User: The target is a helix-turn-helix transcriptional regulator from Pseudomonadota.

Target sequence: MENYSCFALDRTFAALSEPTRRTILNQLVRGQEVTVTELARHLPIKLPTVLKHLNVLTQAGLVEREKRGRTVRVRLTPDPLKEAADWLTRYEGFWTQSLDRLTEIAEAREDAKRSSERKSPPKARGRS

Starting binder: QELEDFREEFQEELFGGSYLEKLKANPKREKEAEKVIDKIFDKYADSPEKRKKYRKIALDIIDEYEEELGDEYEEVFKIFRKAIRNQ

Computed backbone of the complex, before any changes:
């Protein structure tokens, strides 16, 4: 399980490390199925290169291709994105603690400024 | 390697531009497609044994693109296969 999870995560991050593949995923996130040709039309790269990117995304489990009538359609399969997001979230506490500290300083400065003129209620804070 | 160079050039010449759409819109350009394919084969296949091998690779590429794009370019793929088989 751990070895398979590591390989899957590796493929996901490798797939995401290229800007064109991120652009492809962004076009698919709207929940629409698009044809391969229609997808390629919106990209500044040639069809053979689009297909190479789609193969990488398919191998990572990020897209699925399906024949519908006379065309082949592409759709997002987001499970590997969830796993990558979960992995990144393990480090959220590092940034949240730092952001909370900066937010406290900014709110203290704003409260001090408002106290010289008038008072306002404290602002709700994010999670930490 | 020379086989990978053939594969890349073949894909780029046939699928890298608007050629697929141009042929779909105007099948009269069939002879232009034949000339492009002849030129690529003449560049890479300098023996009957290489021609036979490159024909198989080219037909496999057409099969891949038909699987990826579906049947909407069926007439264009027929033109390509005919030209390849004549090599």
């Amino acid at each position: 399980m751990e070895n398979y999870s590591c390989f899957a995560l590796d493929r996901t991050f490798a797939a995401l490390s290229e800007p064109t593949r991120r652009t492809i995923l962004n076009q698919l996130v709207r929940g629409q199925e698009v044809t391969v040709t229609e997808l390629a039309r919106h990209l500044p790269i040639k069809l053979p290169t689009v297909l190479k990117h789609l193969n990488v995304l398919t191998q990572a489990g990020l897209v699925e291709r399906e024949k519908r009538g006379r065309t082949v359609r592409v759709r997002l399969t987001p499970d590997p994105l969830k796993e990558a997001a979960d992995w990144l979230t393990r480090y959220e506490g590092f940034w949240t603690q730092s952001l909370d500290r900066l937010t406290e300083i900014a709110e203290a400065r704003e409260d001090a400024k408002r106290s010289s003129e008038r008072k306002s209620p404290p602002k709700a804070r994010g999670r930490s | 390697q020379e086989l990978e160079d053939f594969r890349e050039e073949f894909q780029e010449e046939l699928f890298g531009g608007s050629y697929l759409e141009k042929l779909k819109a105007n099948p009269k350009r069939e002879k232009e497609a034949e000339k492009v394919i002849d030129k690529i084969f003449d560049k890479y296949a300098d023996s009957p044994e290489k021609r036979k091998k490159y024909r198989k690779i080219a037909l496999d590429i057409i099969d891949e693109y038909e699987e990826e794009l579906g049947d909407e370019y069926e007439e264009v793929f027929k033109i390509f296969r005919k030209a390849i088989r004549n090599q």

Advisor: Every structure and binding outcome here comes from a computed prediction, with nothing measured.

User: Would E67M/E72I be a step backward for this binder?

Advisor: Yes, predicted binding worsens. Binder E67 only grazes target V72, while binder E72 makes a backbone-to-backbone hydrogen bond with target R70. With both glutamates replaced by hydrophobic residues, the design has no reliable placement, and either change could be responsible. The starting binder remains our template, the best design so far.

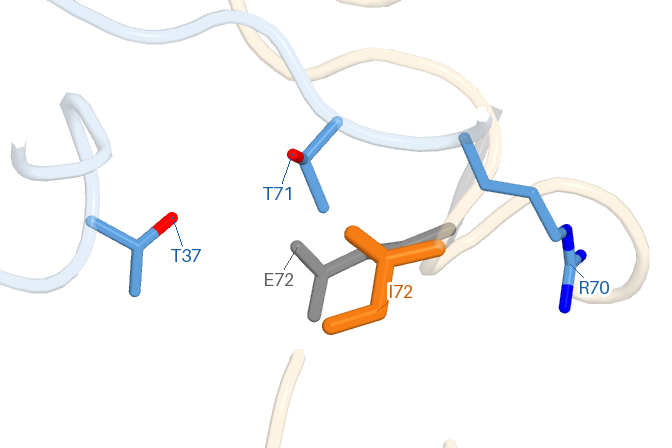
E72I near target T37, R70 and T71, with the old side chain gray, the new one orange and target residues blue. In every panel, a dashed line is a polar contact in that particular model; the text goes by what most predictions agree on, which may be fewer bonds.

User: Rate K31R as positive, negative, or null for affinity.

Advisor: Null, by the prediction. Neither lysine nor arginine at this spot in the binder's third helix makes lasting contact with the target. The template keeps K31.

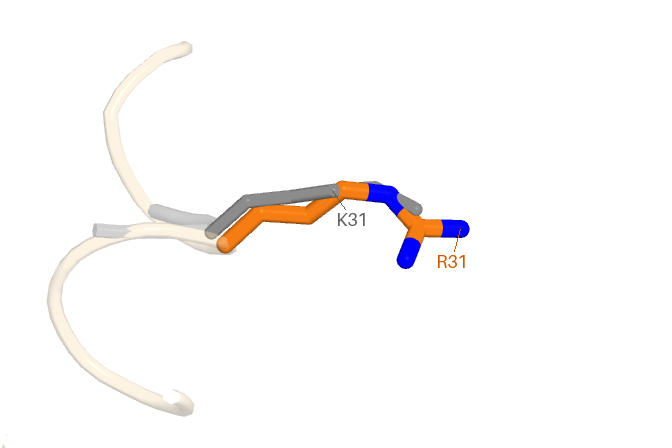
K31R, with no target residue near enough to draw.

User: Does E68Q give the target a stronger partner than the template?

Advisor: No, it is predicted to be a weaker one. E68, in the binder's fourth helix, rests against target L51 and forms a salt bridge with target R65. Glutamine has a similar shape but no charge, and the pose becomes uncertain, perhaps because nothing replaces that bridge. The template stands.

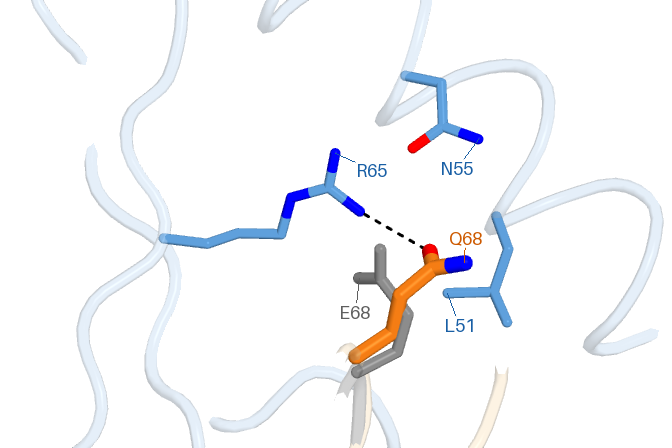
E68Q beside target L51, N55 and R65.

User: Would E68W/L69V be a step backward?

Advisor: No, a predicted step forward, and this becomes the template. Binder W68 gives up the salt bridge but spreads across target V36, L51, L54, R65 and V74 and hydrogen-bonds to N55. Its broad ring seems well suited to this largely hydrophobic patch.

Around it, binder E67 takes over the bridge to target R65, binder E64 hydrogen-bonds to target N55, and binder E12 settles against target K46. Binder L69 lay against target V36 and L47, whereas valine only brushes V36 and V72. This design alone cannot separate the two changes.

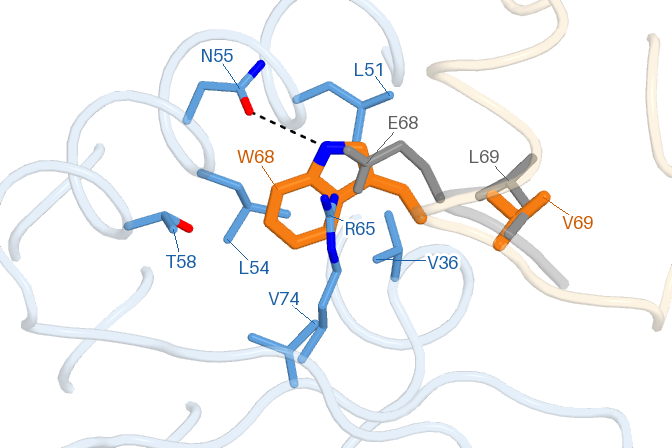
E68W/L69V among target V36, L51, L54, N55, R65 and V74.

User: How does W68Q rate for affinity: positive, negative, or null?

Advisor: Strongly negative, in the model, and no dependable pose emerges. Glutamine can hydrogen-bond, but it probably cannot cover the surface around target V36, L51, L54 and V74 as the ring does. W68 stays.

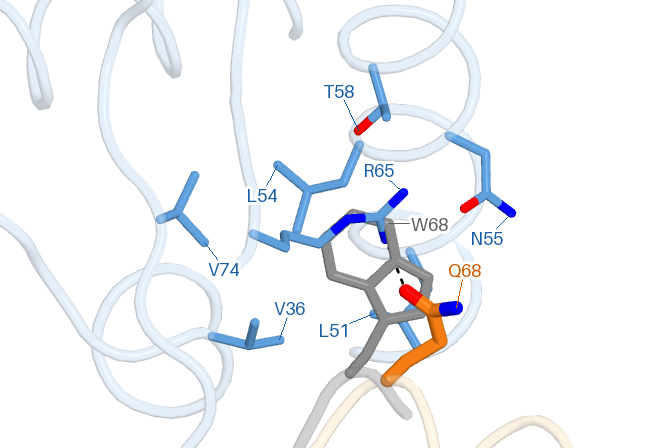
W68Q facing target V36, L51, L54 and V74.

User: Does G16T/W68E make a stronger partner?

Advisor: No, a far weaker one is predicted, with no convincing placement. Binder G16, in a loop, only skims target K46 and P48. Losing the tryptophan is the likelier cause, given W68Q, though threonine may contribute. Neither change is kept.

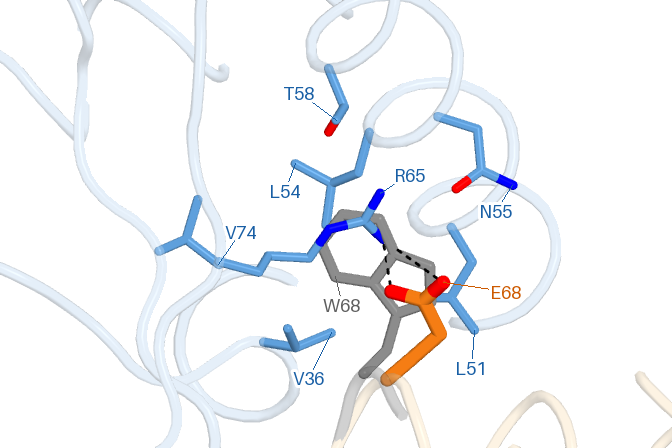
W68E opposite target L51, L54, N55 and R65.

User: Is E12S/F15H a step backward?

Advisor: Yes, predicted binding worsens sharply. In the binder's first helix, E12 lies along target K46 and pairs with its charge, while F15 covers target L47 and P48. Serine is short and neutral, histidine is more polar than phenylalanine, and together they leave the pose unresolved. The template is unchanged.

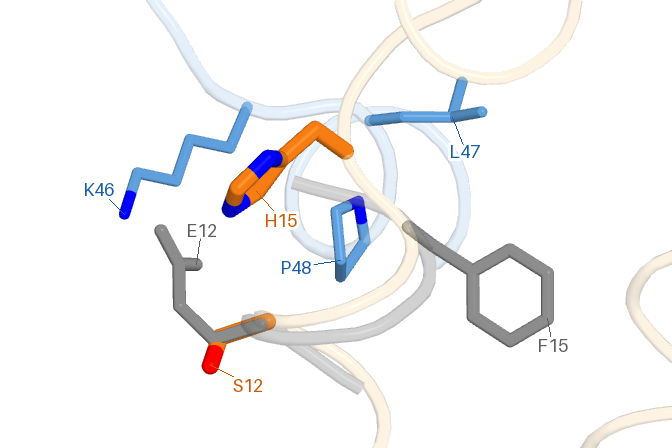
E12S/F15H beside target K46, L47 and P48.

User: Rate V69L as positive, negative, or null.

Advisor: Strongly positive, by the prediction, so this is the new template. The longer leucine sits against target V36, which valine hardly reaches. Binder E12 keeps its bridge to target K46 but no longer nestles against it. Better filling beside V36 is a plausible reason, though the contacts shift little for so large a gain. With L69 restored, E68W is the only difference from the start, which isolates the tryptophan's benefit.

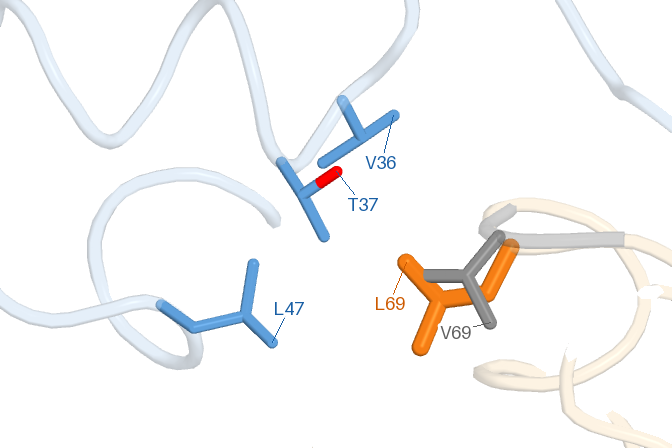
V69L near target V36, T37 and L47.

User: Does Q11D/E72A give the target a stronger partner?

Advisor: No, a weaker one is expected. Binder position 11 touches target P48 as either residue. Binder A72 loses the backbone hydrogen bond to target R70, and although binder L69 now reaches target L47, the design falls behind. Alanine has the same backbone groups as glutamate, so the loop may have shifted, but Q11D could also matter. Both changes are dropped.

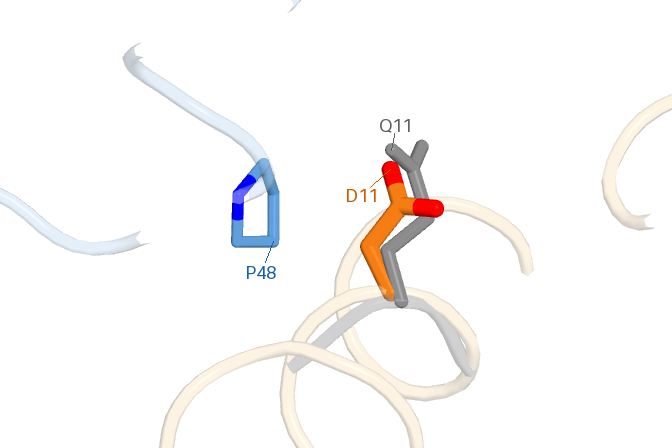
Q11D next to target P48.

User: Would E67D/L69Y set the binder back?

Advisor: Yes, modelled binding worsens. The shorter aspartate at binder 67 loses the salt bridge to target R65. Binder Y69 contacts target L47 as well as V36, but binder F15 comes away from target P48. Either the lost bridge or the bulkier ring could be the cost, and the template holds.

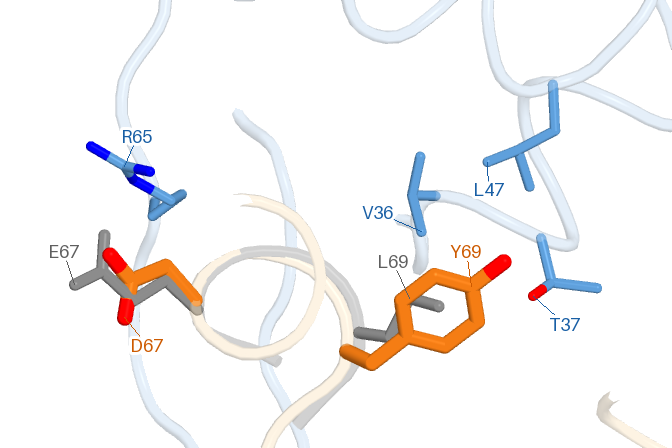
E67D/L69Y with target V36, L47 and R65.

User: Is Y65I positive, negative, or null for affinity?

Advisor: Strongly negative, as computed. Binder Y65 spans target L47 and L51, while isoleucine reaches only L51. The backbone bond between binder E72 and target R70 also disappears. A hydrophobic side chain alone seems insufficient here without the ring's reach, so Y65 stays.

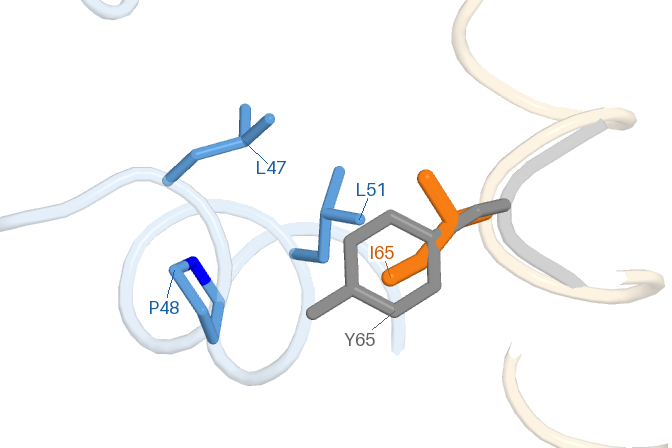
Y65I facing target L47, P48 and L51.

User: Does Y65F/E67D make a stronger partner than the template?

Advisor: No, the prediction is a weaker one. Binder F65 keeps target L47 and L51 and adds P48, and binder L69 picks up target L47. However, binder D67 again fails to bridge to target R65, and binder E72 loses its bond to target R70. Extra hydrophobic contact apparently does not compensate, but phenylalanine cannot be judged separately. Neither change carries forward.

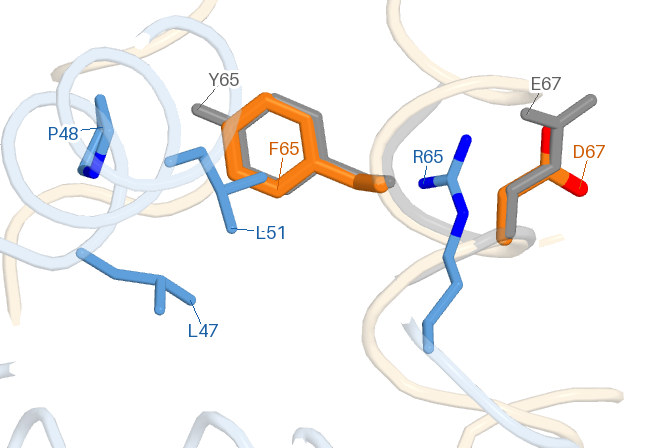
Y65F/E67D beside target L47, P48, L51 and R65.

User: Would E67K/E72P be a step backward?

Advisor: Yes, predicted binding declines. Binder K67 still lies against target R65, but like charges now replace the salt bridge. Proline lacks a backbone NH and constrains the loop, and binder P72 scarcely meets target R70. Binder D71 also loses its bridge to target K67 and one hydrogen bond to R70, while binder L69 gains target L47. Both changes plausibly hurt, and the template stays.

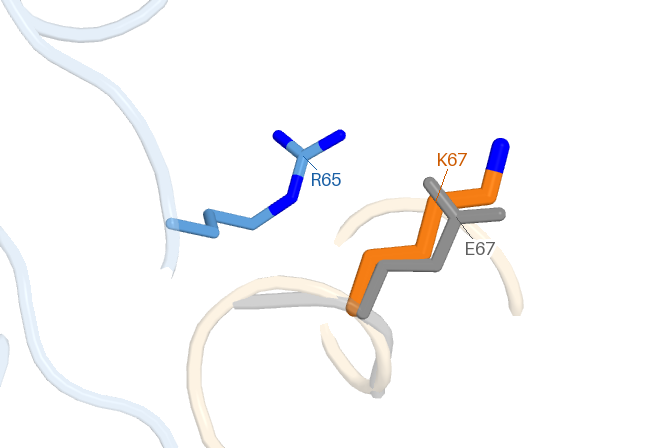
E67K beside target R65.

User: Rate D71E/E74Q for affinity.

Advisor: Null, most likely, in the model. Binder E71 keeps the aspartate's bridge to target K67 and its backbone bonds with target R70, and adds a bridge to R70. Meanwhile, binder Q74 loses the bridge that E74 made to that arginine. The effects may cancel, so the template keeps D71 and E74.

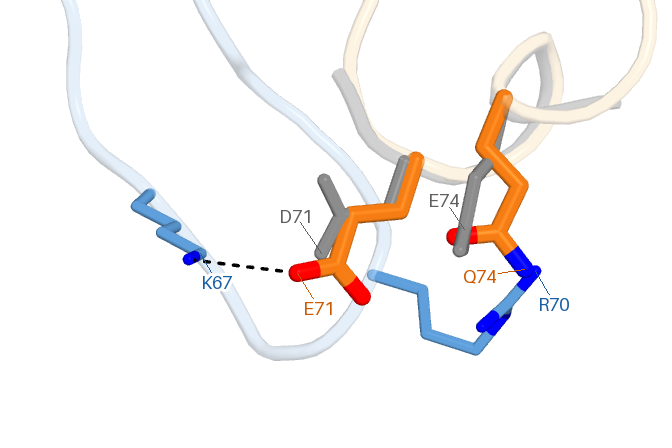
D71E/E74Q with target K67 and R70.

User: Does E8A/L20I give the target a stronger partner?

Advisor: No, an equivalent one is predicted. Binder E8 only grazes target K52, a contact alanine loses, and binder position 20 skims target L47 either way. Binder E12 and L69 fit more closely against target K46 and L47, respectively, without evident benefit. The template is unchanged.

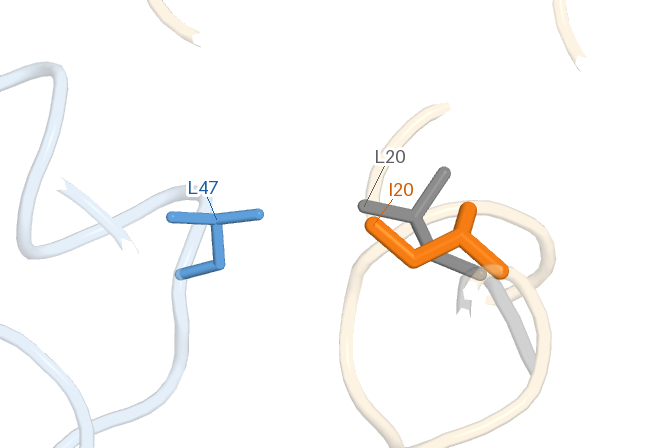
L20I near target L47.

User: Is E12I a step backward?

Advisor: Yes, a large one in the prediction, and the binder has no trustworthy pose. Isoleucine cannot make the salt bridge to target K46. As this change comes alone, it suggests that the charge pair is an important anchor. E12 stays.

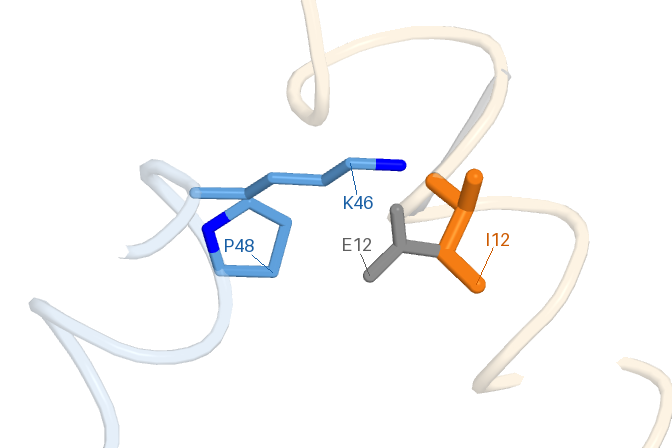
E12I laid onto the template's pose, near target K46 and P48.

User: Would you rate L20Q/W68G positive, negative, or null?

Advisor: Strongly negative for predicted affinity. Binder position 20 remains at the fringe of target L47. Binder G68 has no side chain to cover the tryptophan's patch and only brushes target V36, L51 and V72, while binder E67 loses its bridge to target R65. Binder Y65 and L69 gain target P48 and L47, respectively, but the missing ring probably dominates. The template holds.

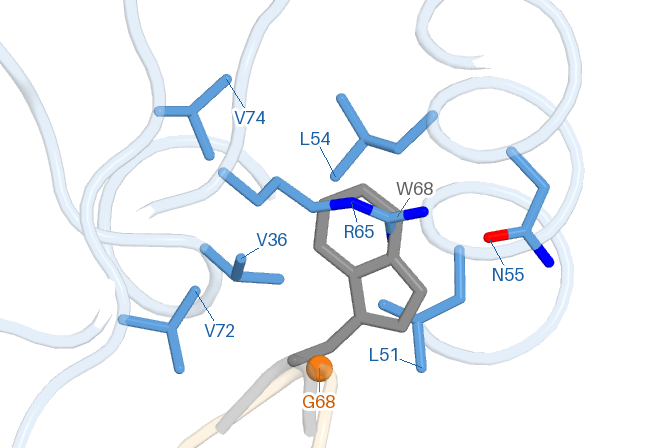
W68G opposite target V36, L51, L54, R65 and V74.

User: Does L69I make a stronger partner?

Advisor: No, a weaker one, as modelled. Isoleucine still meets target V36, but binder E72 loses its backbone bond to target R70. Like valine, isoleucine branches close to the backbone, which may suit this spot just before the binder's loop less well. L69 is kept.

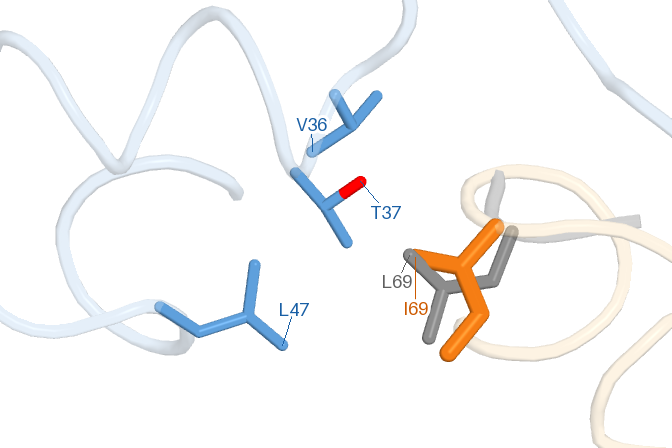
L69I near target V36, T37 and L47.

User: Would G16A/L20A be a step backward?

Advisor: No, the prediction is more like standing still. Binder A16 fits against target K46 and P48, which glycine hardly touches, while binder A20 loses leucine's faint contact with target L47. These edge contacts seem to matter little or to offset each other, and the template stays.

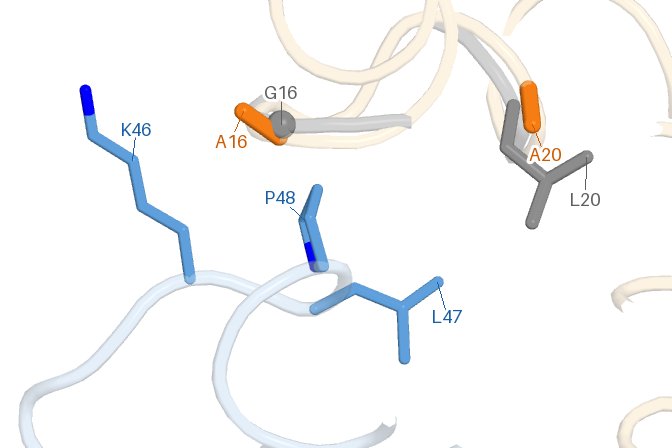
G16A/L20A beside target K46, L47 and P48.

User: Which design is best overall, and what does this target want from a binder?

Advisor: The best is the starting binder with E68W alone, which has a confidently modelled interface and far better predicted binding than the start.

Final binder: QELEDFREEFQEELFGGSYLEKLKANPKREKEAEKVIDKIFDKYADSPEKRKKYRKIALDIIDEYEEWLGDEYEEVFKIFRKAIRNQ

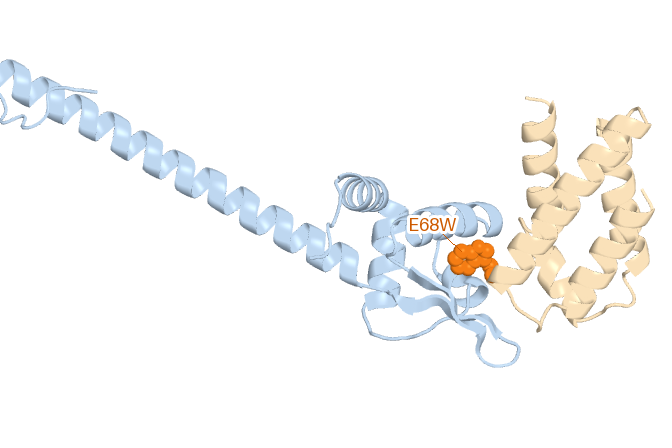
The final complex, with the target pale blue, the binder pale orange and W68, the changed side chain, as orange spheres.

The predictions favor a hydrophobic center on the binder's fourth helix. Tryptophan at 68 covers target V36, L51, L54, R65 and V74 and hydrogen-bonds to N55. Beside it, they favor tyrosine at 65, across target L47 and L51, and leucine at 69, against target V36. Binder Q11 and F15 add contact with target P48.

Around that center, they favor acidic side chains facing the target's positive charges. The clearest case is binder E12 with target K46. Binder E67 with target R65, and the binder's loop at 71 and 72 with target K67 and R70, also appear useful, though that evidence comes from paired changes. Binder positions 8, 20 and 31 look tolerant of the modest changes tried.

The predictions argue against glutamine, glutamate or glycine in place of W68, isoleucine at 12 or 65, and valine or isoleucine at 69. They also suggest avoiding a shorter or positively charged residue at 67, and changes that break the loop's backbone bonds to target R70.